User: The target is a thioesterase domain-containing protein from Bacillales.

Target sequence: MELNKAKTSSTFIDYMGFTSTMTDKFELDLSLQQHLLQDDGTIHPGVFSTMIDISMGATISVETKSFATTINLNLSFFDLSPREHYQAETKILNQEGKYVTAEGMIFSQDGVLIAKGIGTFKATPIKKG

Starting minibinder sequence: GTLTVYIDIVIIRHKDGSKTVKADIIIEDENGKIHKEYVELDLEPEPIDFDDIFYVAGIMGEVVFDDYPDLVKNADKIVVKALGVKVVNQ

Computed backbone of the complex, before any changes:
Amino acid sequence: MELNKAKTSSTFIDYMGFTSTMTDKFELDLSLQQHLLQDDGTIHPGVFSTMIDISMGATISVETKSFATTINLNLSFFDLSPREHYQAETKILNQEGKYVTAEGMIFSQDGVLIAKGIGTFKATPIKKG
Amino acid sequence: GTLTVYIDIVIIRHKDGSKTVKADIIIEDENGKIHKEYVELDLEPEPIDFDDIFYVAGIMGEVVFDDYPDLVKNADKIVVKALGVKVVNQ
Repeated sequence: MELNKAKTSSTFIDYMGFTSTMTDKFELDLSLQQHLLQDDGTIHPGVFSTMIDISMGATISVETKSFATTINLNLSFFDLSPREHYQAETKILNQEGKYVTAEGMIFSQDGVLIAKGIGTFKATPIKKG
Repeated sequence: GTLTVYIDIVIIRHKDGSKTVKADIIIEDENGKIHKEYVELDLEPEPIDFDDIFYVAGIMGEVVFDDYPDLVKNADKIVVKALGVKVVNQ
């Protein structure tokens, strides 16, 4: 059996241009690219929605040693004006069994709160055999 | 120094919706020493599939952070290179 790469699952993410850093926690960054702008010069809020989802899910996956699945996200967008650079941060708020609640925030390089989210994820534990 | 982690994941999707996840992990420490790990695990069917990044992040947590804490603690920077997430349907 020849194993094929799953090309399409990451194409949307690659188009956004996120970069990540993993030290003792997961951090997600975005340098603004022209193709993310709407006709009126604002950045599409879907960029921030994706950024928060990735930041929260990856943070939960790393910290709980699990595979996380997004159940819901509630998002607030405070400023769609284009900035040069964005960073997402996640804080795990609570865990009840497999269900994890987290808060995500996006800041611009000048410290402005761009977007905020709260979400619930199902964390399926990874257990080595 | 820099700790570099290479991860290659194969997901086998079975007809009943369950999955087998096979991950090959290569950890290159700051001195160039190579550590190899392999993880194979079965997942129950889920109505929503995991994002590819979440598979990589979970593997980092369980294998690298949990099993190699001294390498992680002593590293100035950790670089994760996901070589691919491949899906094979059975």

All structures and binding outcomes here are computed predictions, not assay measurements.

Binder A57, in the first helix, rests against target A58. Tell me plainly whether A57V helps or harms predicted binding.

Model: It harms predicted binding, and the mutant cannot be placed reliably on the target. Valine branches close to the backbone, which may suit this helical site poorly.

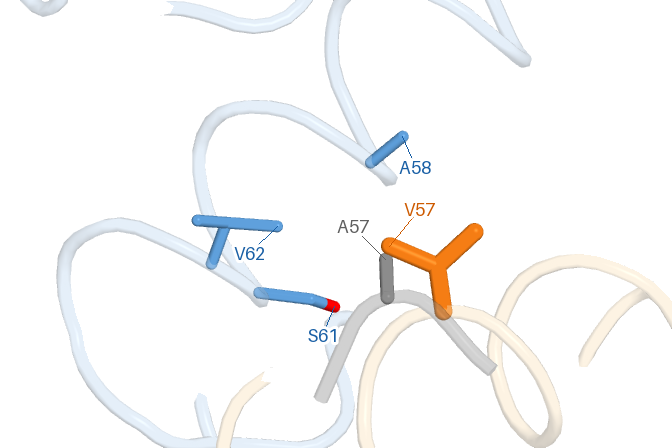
A57V beside target A58, S61 and V62, with the old side chain gray, the new one orange and target residues blue. Here and below, any dashes link polar atoms that lie close in one sampled model; the text follows the consensus of the predictions, so the two can differ.

User: Binder M60, in the same helix, touches target M22. In which direction does M60I shift predicted affinity?

Model: Neither; predicted affinity is about unchanged. I60 has no consistent target partner and binder V21 leaves target F67, but binder I78 gains a backbone hydrogen bond with target M22, which may compensate.

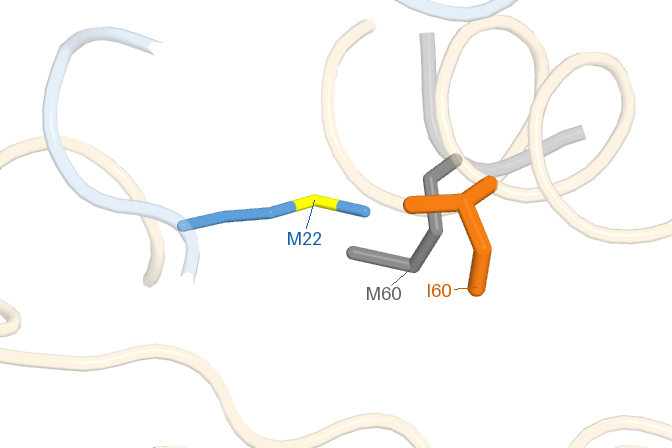
M60I beside target M22.

User: Helix residue I59 of the binder lies against target F67. If the binder carries I59N, is binding expected to strengthen?

Model: No, it is expected to weaken, and no dependable bound arrangement emerges. Polar asparagine is probably a poor partner for the phenyl ring.

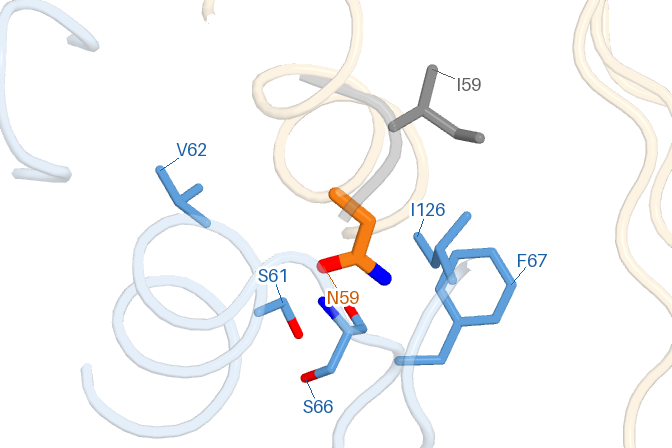
I59N laid onto the earlier pose, near target S61, V62, S66, F67 and I126.

User: Binder loop residue E46 forms a salt bridge with target K122. Would you call E46G a stronger or weaker binder?

Model: Weaker, by prediction, with its placement uncertain. Glycine removes the charge and may also loosen the loop.

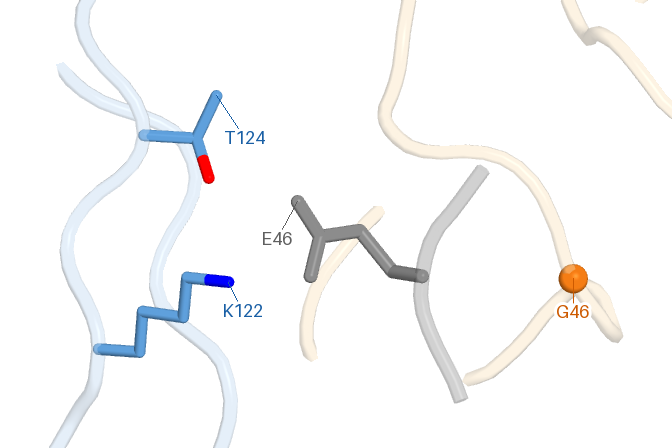
E46G laid onto the earlier pose, near target K122 and T124.

User: Binder K86, in the fifth strand, has no lasting contact with the target. Does K86M help or hurt?

Model: Neither, in the model. Methionine reaches target K5, but that contact with a loop near the chain's end apparently adds little.

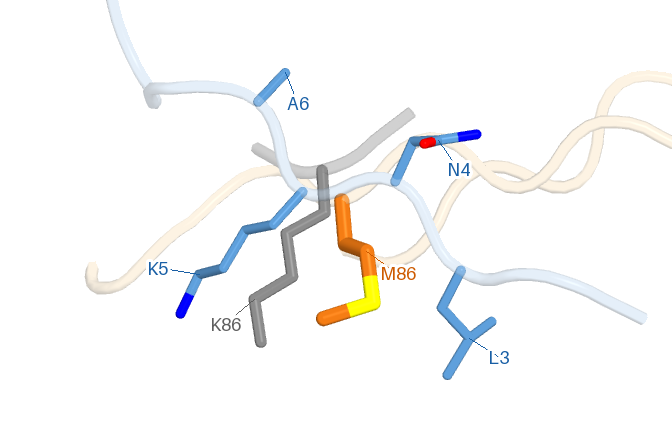
K86M beside target L3, N4, K5 and A6.

User: Binder Y55, in the helix, leans on target F67. Predict the effect of Y55I on complex formation.

Model: Complex formation is predicted to be essentially unaffected. I55 still meets target F67, suggesting that a nonaromatic hydrophobic group can serve here. Binder E46 gains contact with target T69, and binder F54's backbone hydrogen-bonds to target S61, without clear benefit.

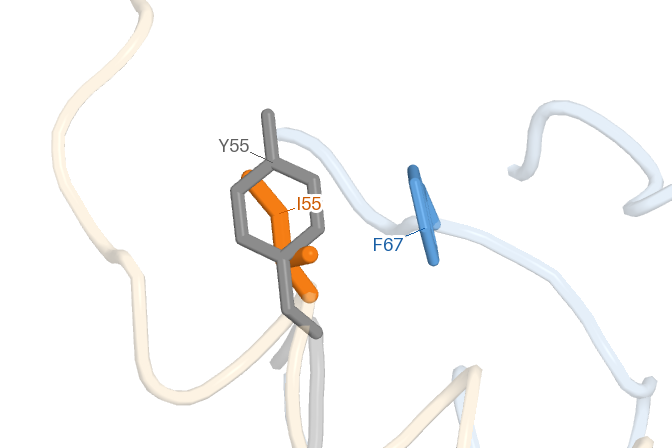
Y55I beside target F67.

User: Back to binder M60 and its contact with target M22: does M60A help or harm predicted binding?

Model: It harms predicted binding, leaving no trustworthy model of the complex. Since isoleucine is tolerated without touching target M22, hydrophobic bulk may matter more than that particular contact, perhaps by supporting the binder's fold.

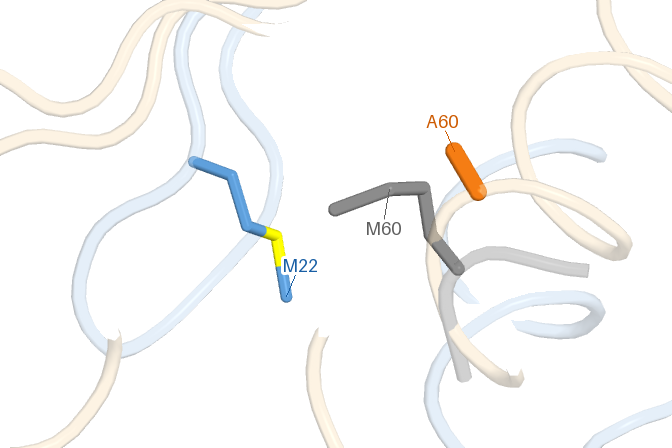
M60A beside target M22.

User: Binder loop residue P47 has no regular target partner. Which way does P47D move affinity?

Model: Upward; predicted affinity rises greatly, and this mutant replaces the starting design as the current lead. D47 contacts target T69 and forms a salt bridge with target K122, a charge pairing that plausibly drives the gain. The binder also shifts: its Y38 makes a backbone hydrogen bond with target G129, and its V39 meets target I126 and K127. Binder V21 and F50 leave target F67, and F50 also leaves target A68.

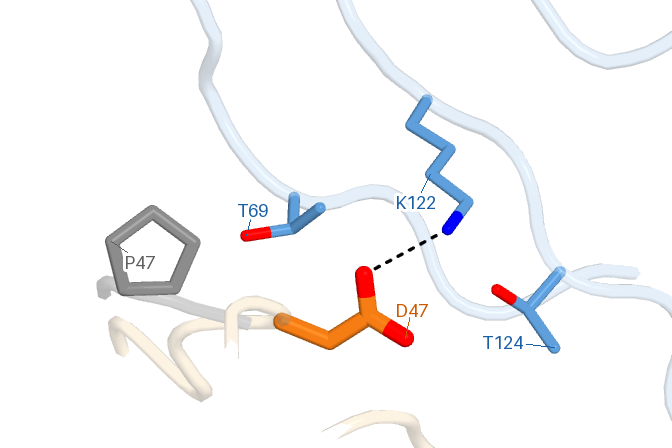
P47D with the old binder laid onto the new pose, near target T69, K122 and T124.

User: In the current lead, third-strand L43 touches target F67 and T124. With L43I, would binding get stronger?

Model: No, it is predicted to weaken sharply. I43 keeps target F67 but loses T124. Binder I48's backbone hydrogen bond to target T69 also goes, as does binder F65's contact with target T23. The two side chains are equal in size, so leucine's shape seems to be what fits.

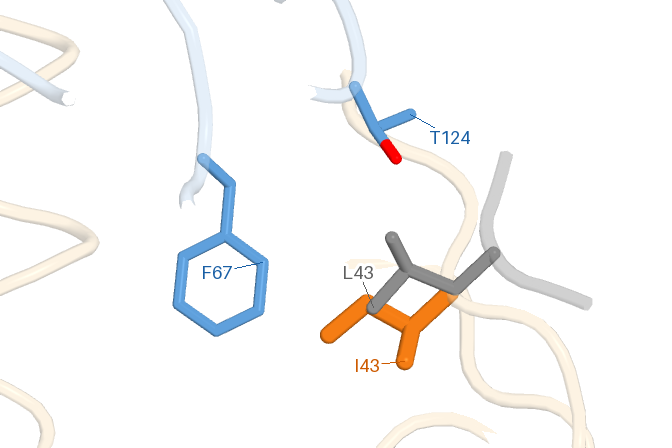
L43I beside target F67 and T124.

User: Binder A82, in the fourth strand, just grazes target A6. Does A82V make a stronger or weaker binder?

Model: A stronger one, by prediction, and the edit joins P47D in the current lead. V82 only brushes target A6 and K7, while binder F50 trades target I54 for T70. These contacts don't readily explain the gain; valine's preference for strands may contribute.

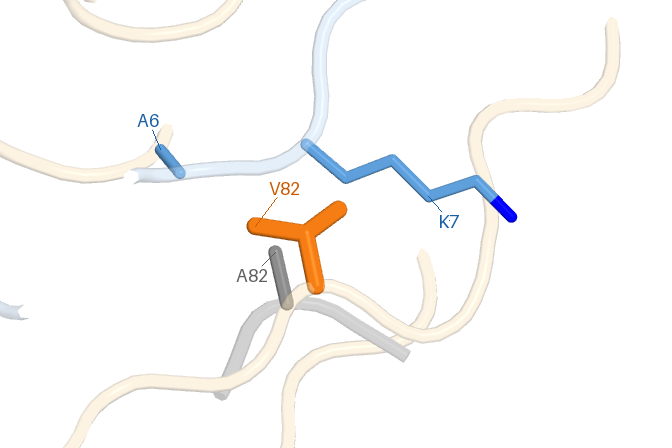
A82V beside target A6 and K7.

User: Binder F65, in the helix, nestles against target M22, T23 and V62. Does F65D help or hurt?

Model: It hurts predicted binding badly. D65 holds none of those contacts, and binder I48 loses its backbone hydrogen bond to target T69. A short, charged side chain probably cannot cover this largely nonpolar patch.

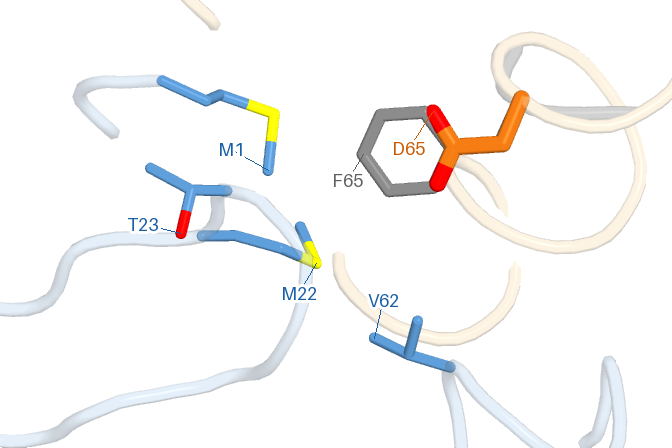
F65D beside target M1, M22, T23 and V62.

User: Binder G61, also in the helix, lightly touches target V62 and K65. What does G61A do to complex formation?

Model: Complex formation is predicted to be disfavoured. A61 finds no stable partner and the binder moves. Binder F54, Y55 and V56 gain contacts with target T8, A58 and F67 respectively, but binder V39, L41 and L43 lose target K127, I126 and F67. Even a methyl group may obstruct the helix's close approach.

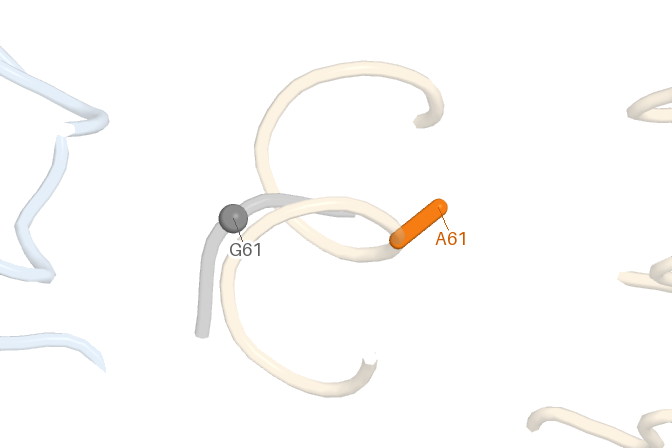
G61A with the old binder laid onto the new pose.

User: Return to binder F65, against target M22, T23 and V62. Plainly, does F65K help or harm?

Model: It severely harms predicted binding, and the binder has no convincing placement. With both charges faring poorly, this patch appears to need a hydrophobic partner.

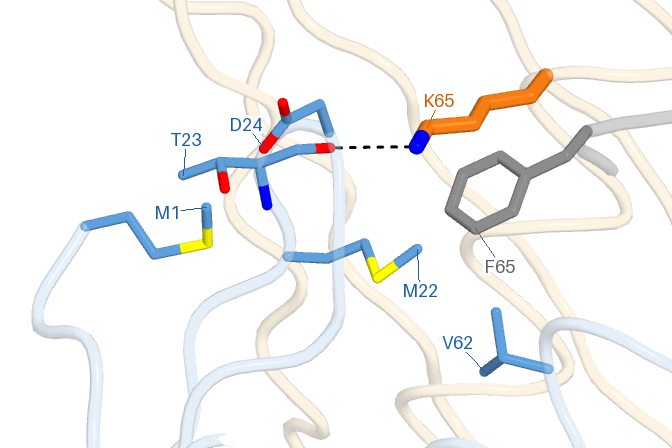
F65K beside target M1, M22, T23, D24 and V62.

User: G61I replaces the binder glycine that skims target V62 and K65. Predict the direction of the affinity change.

Model: Downward; affinity is expected to drop. I61 makes no persistent target contact, and the binder shifts. Its F50 and V56 reach target F67 and its I59 reaches target A58, but its V39, L43 and I48 lose interactions with target K127, F67 and T69 respectively. Crowding again seems likely.

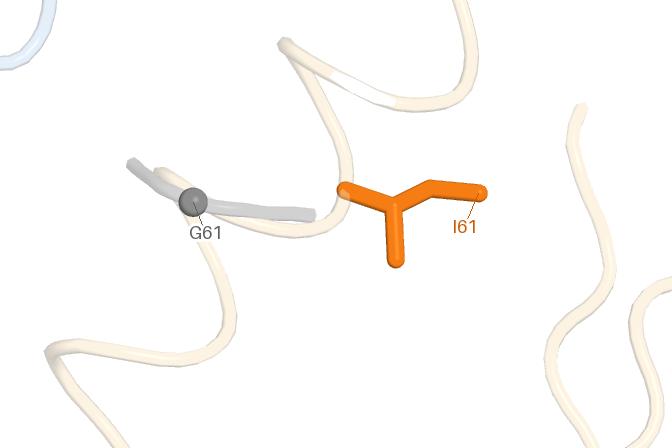
G61I with the old binder laid onto the new pose.

User: With G61Y at that same spot by target V62 and K65, would binding strengthen?

Model: No, modelled binding weakens greatly, with no reliable bound structure. A site that apparently lacks room for alanine would struggle to hold an aromatic ring.

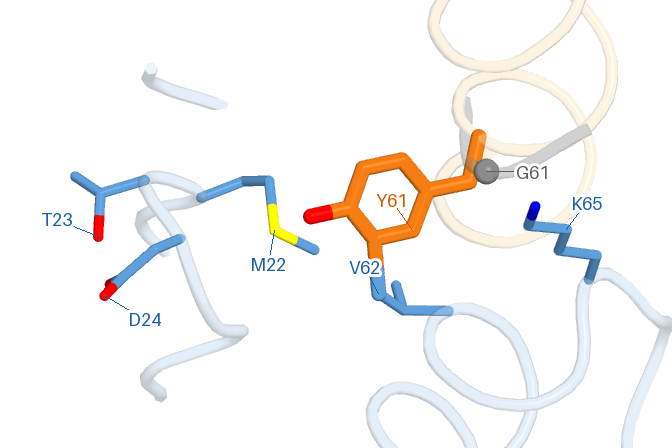
G61Y beside target M22, T23, D24, V62 and K65.

User: Binder Y55 still touches target F67. Would you call the Y55F mutant stronger or weaker?

Model: Stronger, in the predictions, so it becomes the current lead. F55 contacts both target F67 and I126, and binder V63 gains target K128. Binder V39 and L41 lose target K127 and I126 respectively, and binder E46 loses its salt bridge to target K122, which binder D47 still pairs with. Dropping the hydroxyl while keeping the ring may suit this nonpolar surface.

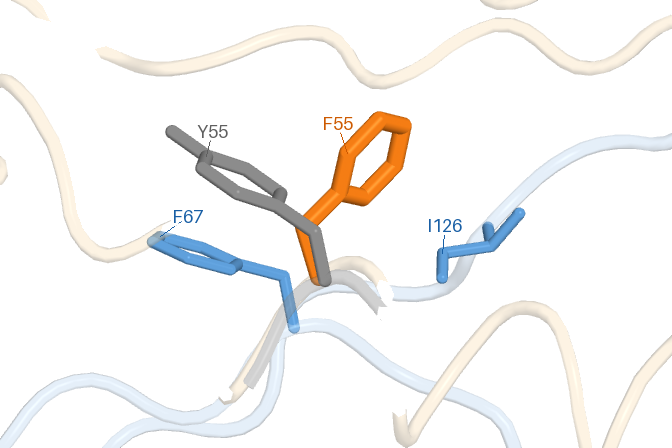
Y55F beside target F67 and I126.

User: Binder A57 still sits against target A58. Does A57M help or hurt?

Model: Neither; predicted binding is comparable, so the edit is not carried forward. M57 touches target F26, A58 and V62, and binder V39 regains target K127, without a net advantage. Tolerance of methionine suggests that valine's problem is branching rather than size, although the two edits sit in different backgrounds.

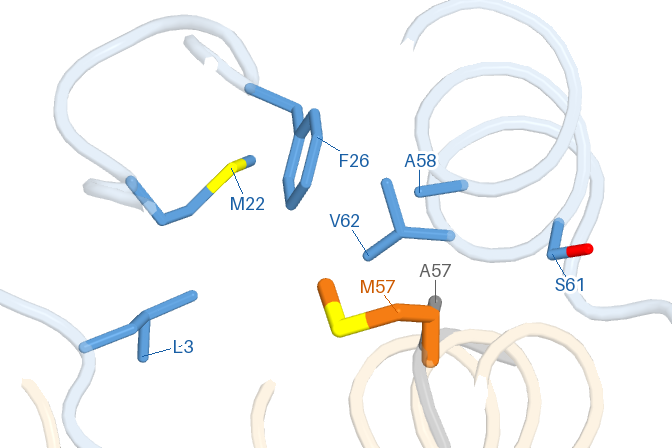
A57M beside target L3, M22, F26, A58, S61 and V62.

User: Which design is best overall?

Model: The one carrying P47D, Y55F and A82V. It is predicted to bind far better than the start, and its interface is modelled with confidence.

Its sequence: GTLTVYIDIVIIRHKDGSKTVKADIIIEDENGKIHKEYVELDLEPEDIDFDDIFFVAGIMGEVVFDDYPDLVKNADKIVVKVLGVKVVNQ

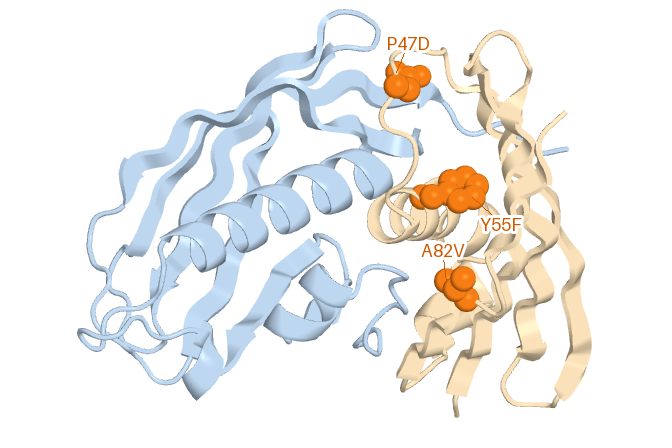
The final complex, with the target pale blue, the binder pale orange and the side chains changed by P47D, Y55F and A82V as orange spheres.

User: What does this target want from a binder?

Model: The predictions favour well-fitted hydrophobic side chains at two patches. Around target F67, T124 and I126, they prefer leucine at binder position 43 and phenylalanine at 55. At target M22 and V62, they prefer binder F65 to either charged replacement. They also favour an acidic loop residue facing target K122, especially binder D47.

In supporting roles, the binder does best with glycine at 61, valine at 82, isoleucine at 59 and a sizeable hydrophobic residue at 60, while alanine suffices at 57. The modelled interface also includes binder F54 against target I54, G57, A58 and F67, backbone hydrogen bonds from binder Y38 and E40 to the target's tail, and salt bridges from binder D42, D66 and D67 to target K127, K65 and K128 respectively, though no mutant tests these positions.

In the binder, the predictions argue against larger residues at 61, charge at 65, branching near the backbone at 43 or 57, asparagine at 59, alanine at 60 and glycine at 46. Extra contacts alone, as with methionine at 57 or 86, bring no clear predicted gain.